# A nanobody against a DUF4325 domain-containing protein

The target is a DUF4325 domain-containing protein from Bacteria candidate phyla, and the binder is a nanobody. All structures and binding outcomes here are computed, with no affinity measurements behind them.

Target sequence: MKTIKLIHFGKNLVSRPIAKQVFLAAEVNKFEVMFDCKGVEFMSSSFADELFAKGKDRFGKKFKITNLNNQPLLVEIIKQSFITRDKFTVV

Starting nanobody: QVQLVESGGGLVQAGGSLRLSCTASGYTSTFDSMAWYRQAPGKERELVAAIFDNGRAIYADSVKGRFTISRDNTKNTVSLQMDSLKPEDTAVYYCNARYYNERTDREYVFWGQGTQVTVSS

Predicted complex (target, then binder):
Amino acid sequence: MKTIKLIHFGKNLVSRPIAKQVFLAAEVNKFEVMFDCKGVEFMSSSFADELFAKGKDRFGKKFKITNLNNQPLLVEIIKQSFITRDKFTVV
Amino acid sequence: QVQLVESGGGLVQAGGSLRLSCTASGYTSTFDSMAWYRQAPGKERELVAAIFDNGRAIYADSVKGRFTISRDNTKNTVSLQMDSLKPEDTAVYYCNARYYNERTDREYVFWGQGTQVTVSS
Repeated sequence: MKTIKLIHFGKNLVSRPIAKQVFLAAEVNKFEVMFDCKGVEFMSSSFADELFAKGKDRFGKKFKITNLNNQPLLVEIIKQSFITRDKFTVV
Repeated sequence: QVQLVESGGGLVQAGGSLRLSCTASGYTSTFDSMAWYRQAPGKERELVAAIFDNGRAIYADSVKGRFTISRDNTKNTVSLQMDSLKPEDTAVYYCNARYYNERTDREYVFWGQGTQVTVSS
């Protein structure tokens, strides 16, 4: 299990290209990863959609997103990315 | 029409070195990422290394310290320097490039045809 420190991709995670870079970092570790949000100040809905919502089927059941304790806005953006995708699958 | 052309594969003895190269033609802008994948007989294709448009690189644990990925954005060329080669590095190596169009929200993924690397003991 490898930890991917999102701060290595920036304090403000705002674009789908950056999310795809994070996805490649997960892929090179065969998706056996945890995502560490320490130091991240902002995450856009497009970034969260690209990384977490579109990628959820590739991550194992053990994947985690960590260091969100004091980051309620990041938690909300991540939760909304999963809810948005589930709504499209419910008629 | 984008084409990725690999070169530099071949037969080498264990402990030896090879340098793979891949050039994209038919595309004049910078790709968001370029990468090398490999597939050994009976195994799934795996990502070996990737390099982003800002020069930052990532590596599979099995090749860290032995392989070095680099790119030349002016020529849309990616290279993989492979040192201290082992028999388990034997595989077909594939060049990959990715471009994301923000205006249309579409990703384009391109693959080369592959180049064989064989490492004998």

Residues are numbered sequentially along each chain, not by an antibody scheme.

The nanobody sits against a mostly helical surface. Its framework Leu47 and CDR2 residues Phe52 and Ile58 cover a hydrophobic patch formed by target Leu24, Ala25 and Val28, while CDR3 meets target Arg16, Pro17 and Lys20. From the framework, Tyr37 hydrogen-bonds to target Glu27, and Glu46 and Asp61 form salt bridges with target Lys30 and Lys2, respectively. Every mutation below is in the nanobody.

## CDR2 and CDR3 along the helical face

The first variant combines p.Ala50Gly and p.Asp105Ser. Ala50 grazes target Leu24, and Asp105 forms a salt bridge with target Arg16. The variant is predicted to lose affinity. It cannot be placed reliably on the target, and either the lost methyl group or the lost charge could be responsible.

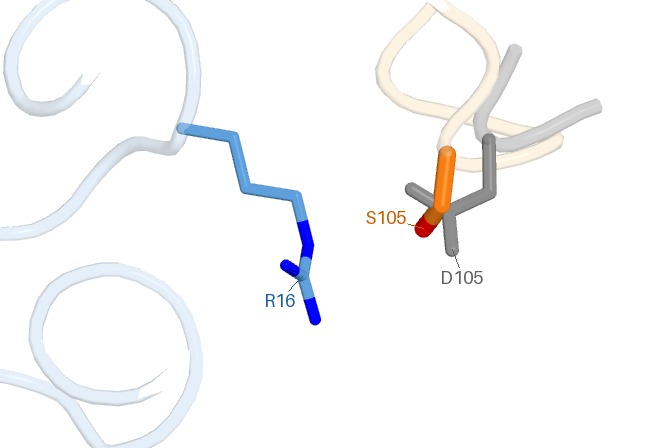
p.Asp105Ser near target Arg16, overlaid on the earlier pose, with the old side chain gray, the new one orange and target residues blue. Dashes in these pictures mark polar contacts in a single prediction; only those that persist from model to model count as bonds in the text.

Next come p.Tyr59Pro and p.Tyr100Ala. Tyr59 brushes target Val28, while Tyr100 lies against target Arg16, Pro17 and Lys20. With these mutations, predicted binding is compromised, and no dependable pose emerges. Proline may distort the backbone and alanine removes a broad ring, but their effects cannot be separated.

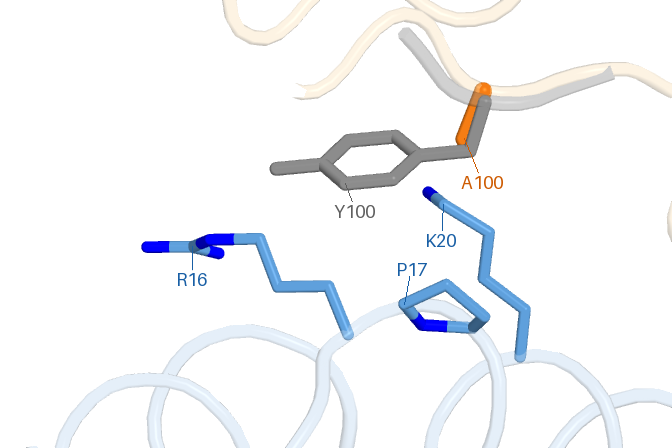
p.Tyr100Ala overlaid on the earlier pose, with target Arg16, Pro17 and Lys20.

The mutation p.Glu107Trp replaces a residue that rests against target Lys20 and pairs with its charge. Predicted affinity decreases, and the placement becomes uncertain. Glu107 is this design's only acidic partner for Lys20, so the lysine may be left uncompensated.

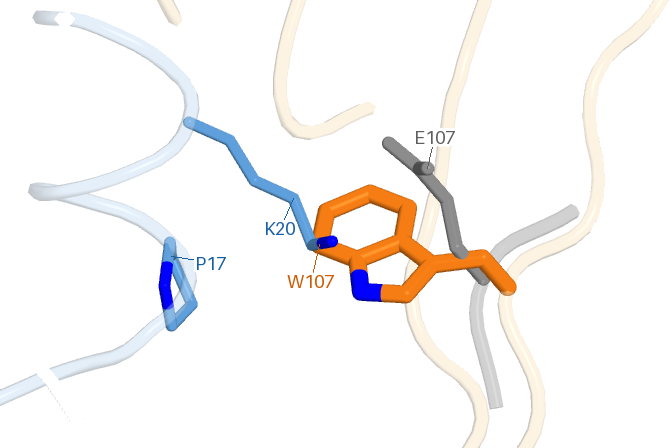
p.Glu107Trp overlaid on the earlier pose, with target Pro17 and Lys20.

In CDR2, p.Ile58Phe alters the residue covering target Leu24, Ala25 and Val28. Carrying it, the binder forms a weaker predicted interaction than the starting design, which remains the best design so far. No reliable pose is found; the ring may be too bulky for this patch.

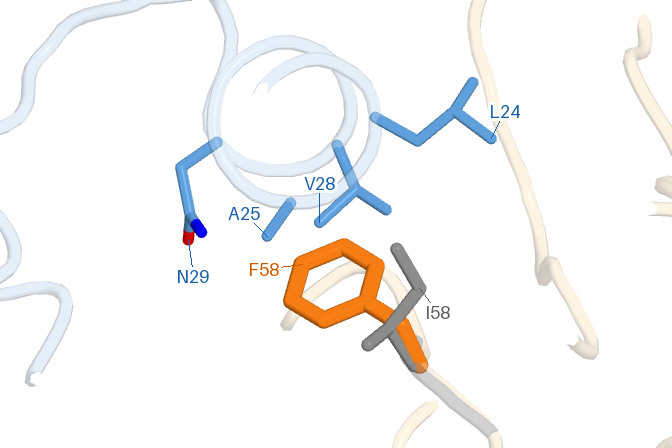
p.Ile58Phe overlaid on the earlier pose, with target Leu24, Ala25, Val28 and Asn29.

## Around target Lys20 and the neighboring patch

The mutation p.Arg98Asp reverses the charge of a CDR3 residue that only skims target Leu24 and Glu27. The variant is expected to gain affinity and becomes the best design so far. Asp98 forms a salt bridge with target Lys20. Glu107 gains one with target Lys54, although it and Tyr100 no longer lie snugly against Lys20. The likely benefit is an acid beside Lys20 in place of another positive charge.

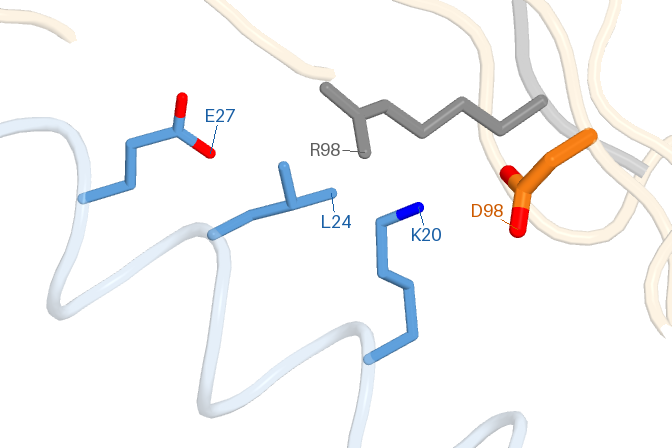
p.Arg98Asp with target Lys20, Leu24 and Glu27.

On that background, p.Phe52Lys is paired with p.Asp105Tyr. Phe52 rests on target Gln21 and Leu24, and Asp105 now only brushes target Arg16. Binding would probably be severely compromised. The pose is unresolved; burying a charge against Leu24 is a plausible cost, though the tyrosine may contribute.

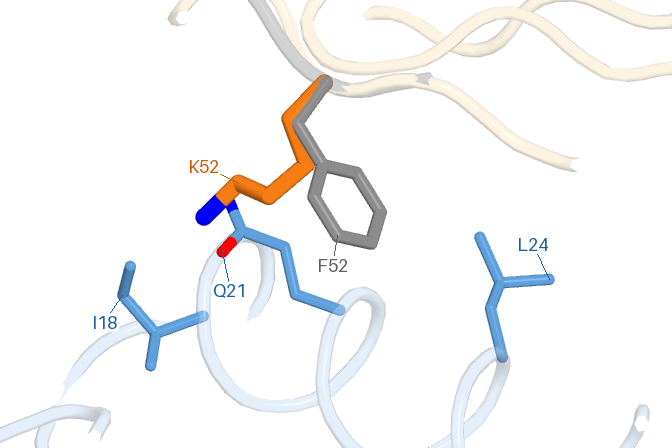
p.Phe52Lys overlaid on the earlier pose, with target Ile18, Gln21 and Leu24.

The next variant carries p.Glu102Gly and p.Glu107Leu. Glu102 has no lasting target contact, while Glu107 bridges to target Lys20 and Lys54 but sits near the like-charged target Glu50. Predicted affinity increases, and both mutations are kept. Gly102 makes no steady contact, Leu107 lies against Lys20 and Glu50, and Asp105 gains hydrogen bonds to target Ser46 and, through backbone, Arg16. With Asp98 serving Lys20, trading repulsion for nonpolar contact may pay, although the glycine could share the credit.

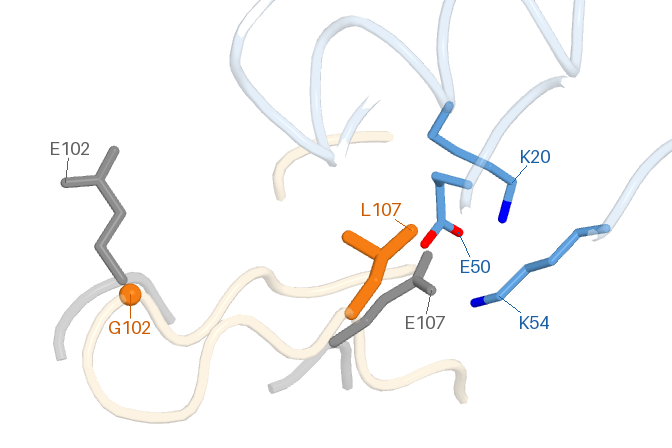
p.Glu107Leu and p.Glu102Gly, with target Lys20, Glu50 and Lys54.

Now p.Ile58Phe is tried in this newer design, where Ile58 still covers target Leu24, Ala25 and Val28. The modelled interaction is far weaker than that of the best design so far, again without a trustworthy pose. A loss on both backgrounds suggests a local limit on size or shape.

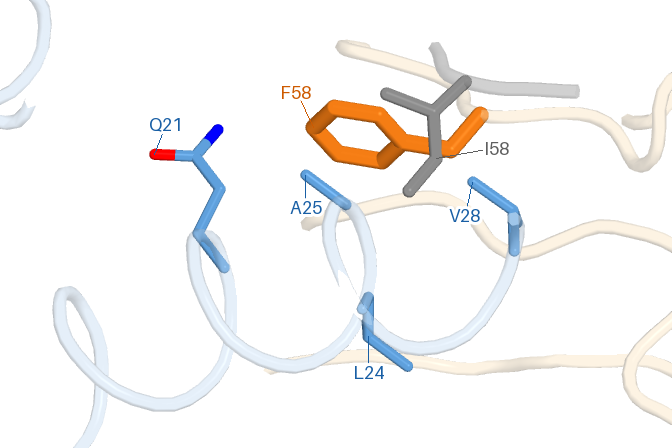
p.Ile58Phe with target Gln21, Leu24, Ala25 and Val28.

The mutation p.Leu107Trp enlarges the side chain lying against target Lys20 and Glu50. This variant is predicted to gain affinity and is carried forward. Trp107 keeps those contacts, reaches target Arg16 and Pro17, and hydrogen-bonds to Glu50, while Asp105 loses its recent hydrogen bonds. The indole seems to suit the site by offering both a broad surface and an NH donor. The same residue lowered predicted affinity in the starting design, perhaps because Asp98 was not yet there to pair with Lys20.

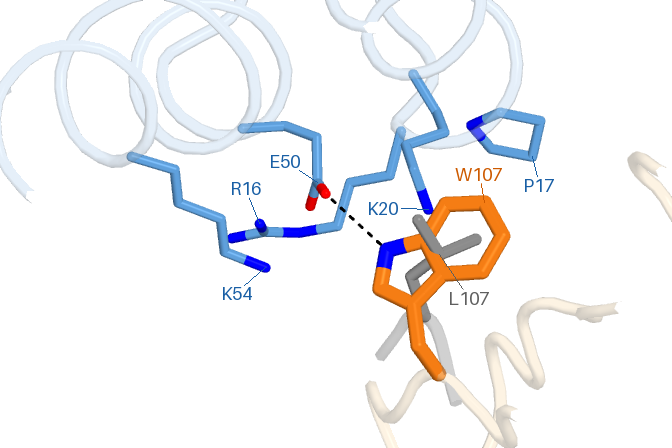
p.Leu107Trp with target Arg16, Pro17, Lys20, Glu50 and Lys54.

## CDR1, CDR2 and the hydrophobic patch

The following variant joins p.Asp32Leu and p.Arg56His. Asp32 in CDR1 touches target Pro17, and Arg56 in CDR2 lies against target Phe9. Binding would probably suffer greatly. Leu32 touches both Pro17 and target Lys20, but His56 loses hold of Phe9 and Ile58 slips off target Ala25. The loosening of CDR2 may explain the result, though neither mutation is tested alone.

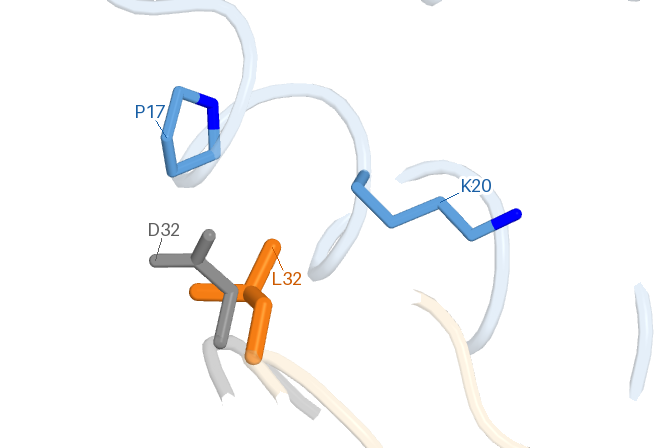
p.Asp32Leu with target Pro17 and Lys20.

Next are p.Ser29Gly and p.Ile58Val. Ser29 has no persistent target contact, and Ile58 here touches target Leu24 and Ala25. Computed affinity increases, making this the best design so far. Gly29 makes no steady contact either, but Val58 meets Leu24, Ala25 and target Val28, and Ala50 settles against Leu24. A smaller side chain may let CDR2 sit closer, consistent with the phenylalanine results, but the glycine's contribution is unknown.

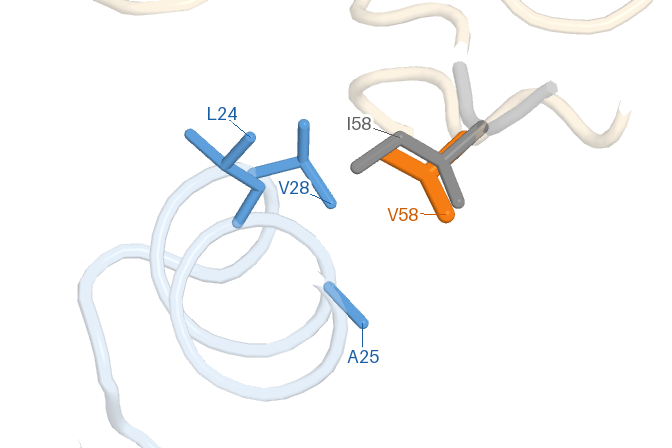
p.Ile58Val with target Leu24, Ala25 and Val28.

The mutation p.Phe52Asn replaces the ring resting on target Gln21 and Leu24. Carrying it, the binder forms a far weaker predicted interaction and has no well-defined placement. This single change suggests that a small polar amide cannot replace the ring's nonpolar surface.

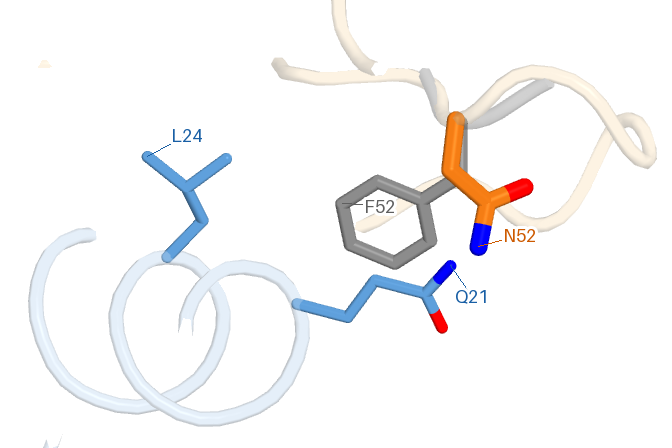
p.Phe52Asn overlaid on the earlier pose, with target Gln21 and Leu24.

## The interface rim and its aromatic contacts

Another variant carries p.Thr28Ser in CDR1 and p.Tyr99Arg in CDR3, where neither original residue steadily touches the target. It is expected to keep about the same affinity and is not adopted. The replacements also stay clear of the target, which probably explains the tolerance.

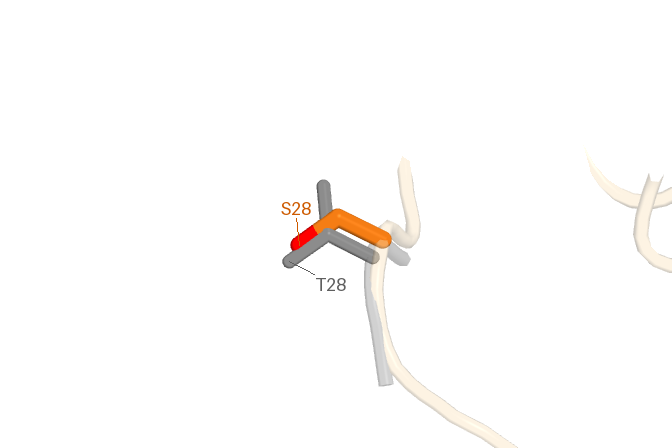
p.Thr28Ser, with no target residue near enough to draw.

Then p.Asp105Ser is tested alone, at a position that currently forms a salt bridge with target Arg16. Binding would probably be little changed, and Asp105 stays. Ser105 makes no lasting contact, so the bridge seems dispensable here. This casts suspicion on p.Ala50Gly in the first variant, although the backgrounds differ.

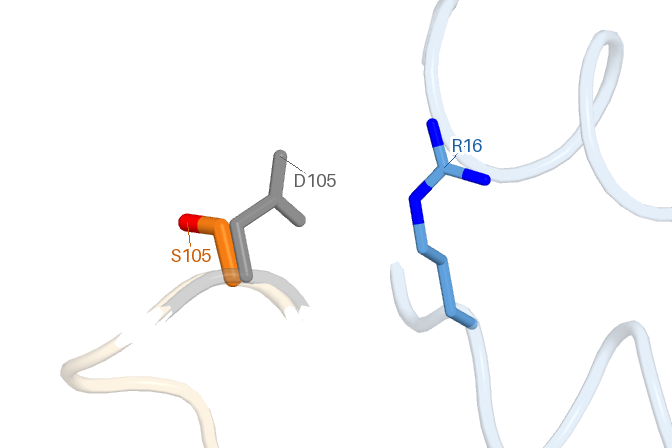
p.Asp105Ser with target Arg16.

The pair p.Gly102Glu and p.Trp107Glu restores the original glutamates. Gly102 has no steady target contact, while Trp107 spans target Arg16, Pro17, Lys20 and Glu50. Predicted affinity decreases. Glu102 stays free of the target, Glu107 regains its bridges to Lys20 and Lys54 along with its proximity to Glu50, and Arg56 loses target Phe9. Those bridges apparently do not repay the lost ring and renewed repulsion, though Glu102 may also matter.

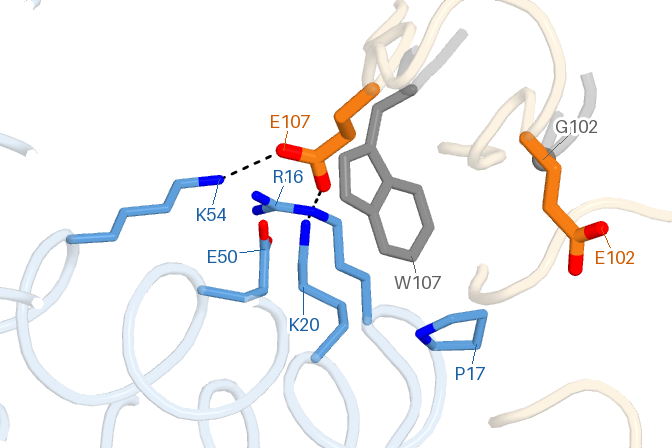
p.Trp107Glu and p.Gly102Glu, with target Arg16, Pro17, Lys20, Glu50 and Lys54.

The mutations p.Phe52His and p.Tyr100Met change the rings lying against target Gln21 and Leu24, and target Arg16 and Pro17, respectively. Carrying both, the binder forms a far weaker modelled interaction than the best design so far, with no reliable pose. Histidine's polarity fits the pattern at position 52, but methionine may add to the loss.

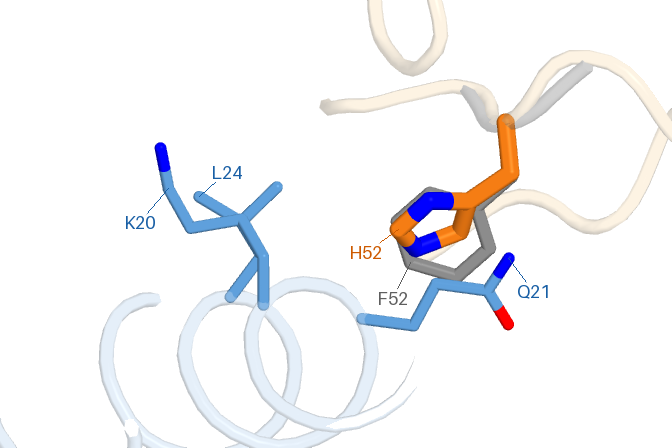
p.Phe52His overlaid on the earlier pose, with target Lys20, Gln21 and Leu24.

## What this target wants

The best design overall carries p.Ser29Gly, p.Ile58Val, p.Arg98Asp, p.Glu102Gly and p.Leu107Trp, the last at a position that began as glutamate. Its interface is modelled with confidence, and it is predicted to bind far better than the starting design.

Final nanobody: QVQLVESGGGLVQAGGSLRLSCTASGYTGTFDSMAWYRQAPGKERELVAAIFDNGRAVYADSVKGRFTISRDNTKNTVSLQMDSLKPEDTAVYYCNADYYNGRTDRWYVFWGQGTQVTVSS

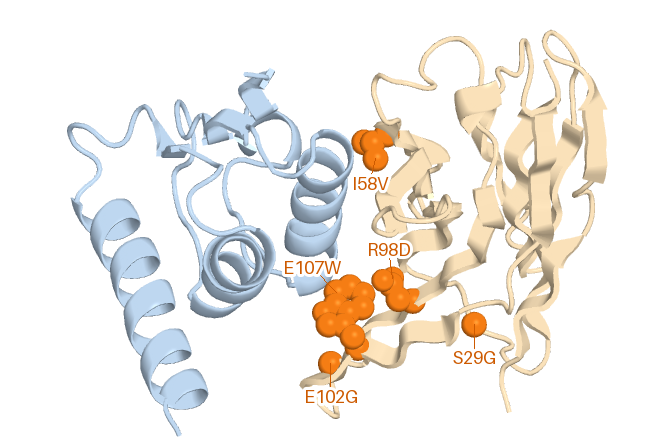
The final complex, with the target pale blue, the binder pale orange and side chains that differ from the start as orange spheres.

On the patch around target Leu24, the predictions favor nonpolar side chains of the right size: Phe52 and a compact, branched residue such as Val58, flanked by Ala50 and Leu47. Around target Lys20, they favor Asp98 to pair with the charge and, with that in place, Trp107 to cover the surface and hydrogen-bond to target Glu50.

Tyr100 and Arg56 seem worth keeping, though they were changed only alongside other residues, and the framework contacts were never varied. Binder positions 28, 99 and 105 tolerate the substitutions tried in the later designs. The predictions argue against polar or charged residues at 52, phenylalanine at 58, arginine at 98, and any design that leaves target Lys20 without an acidic partner.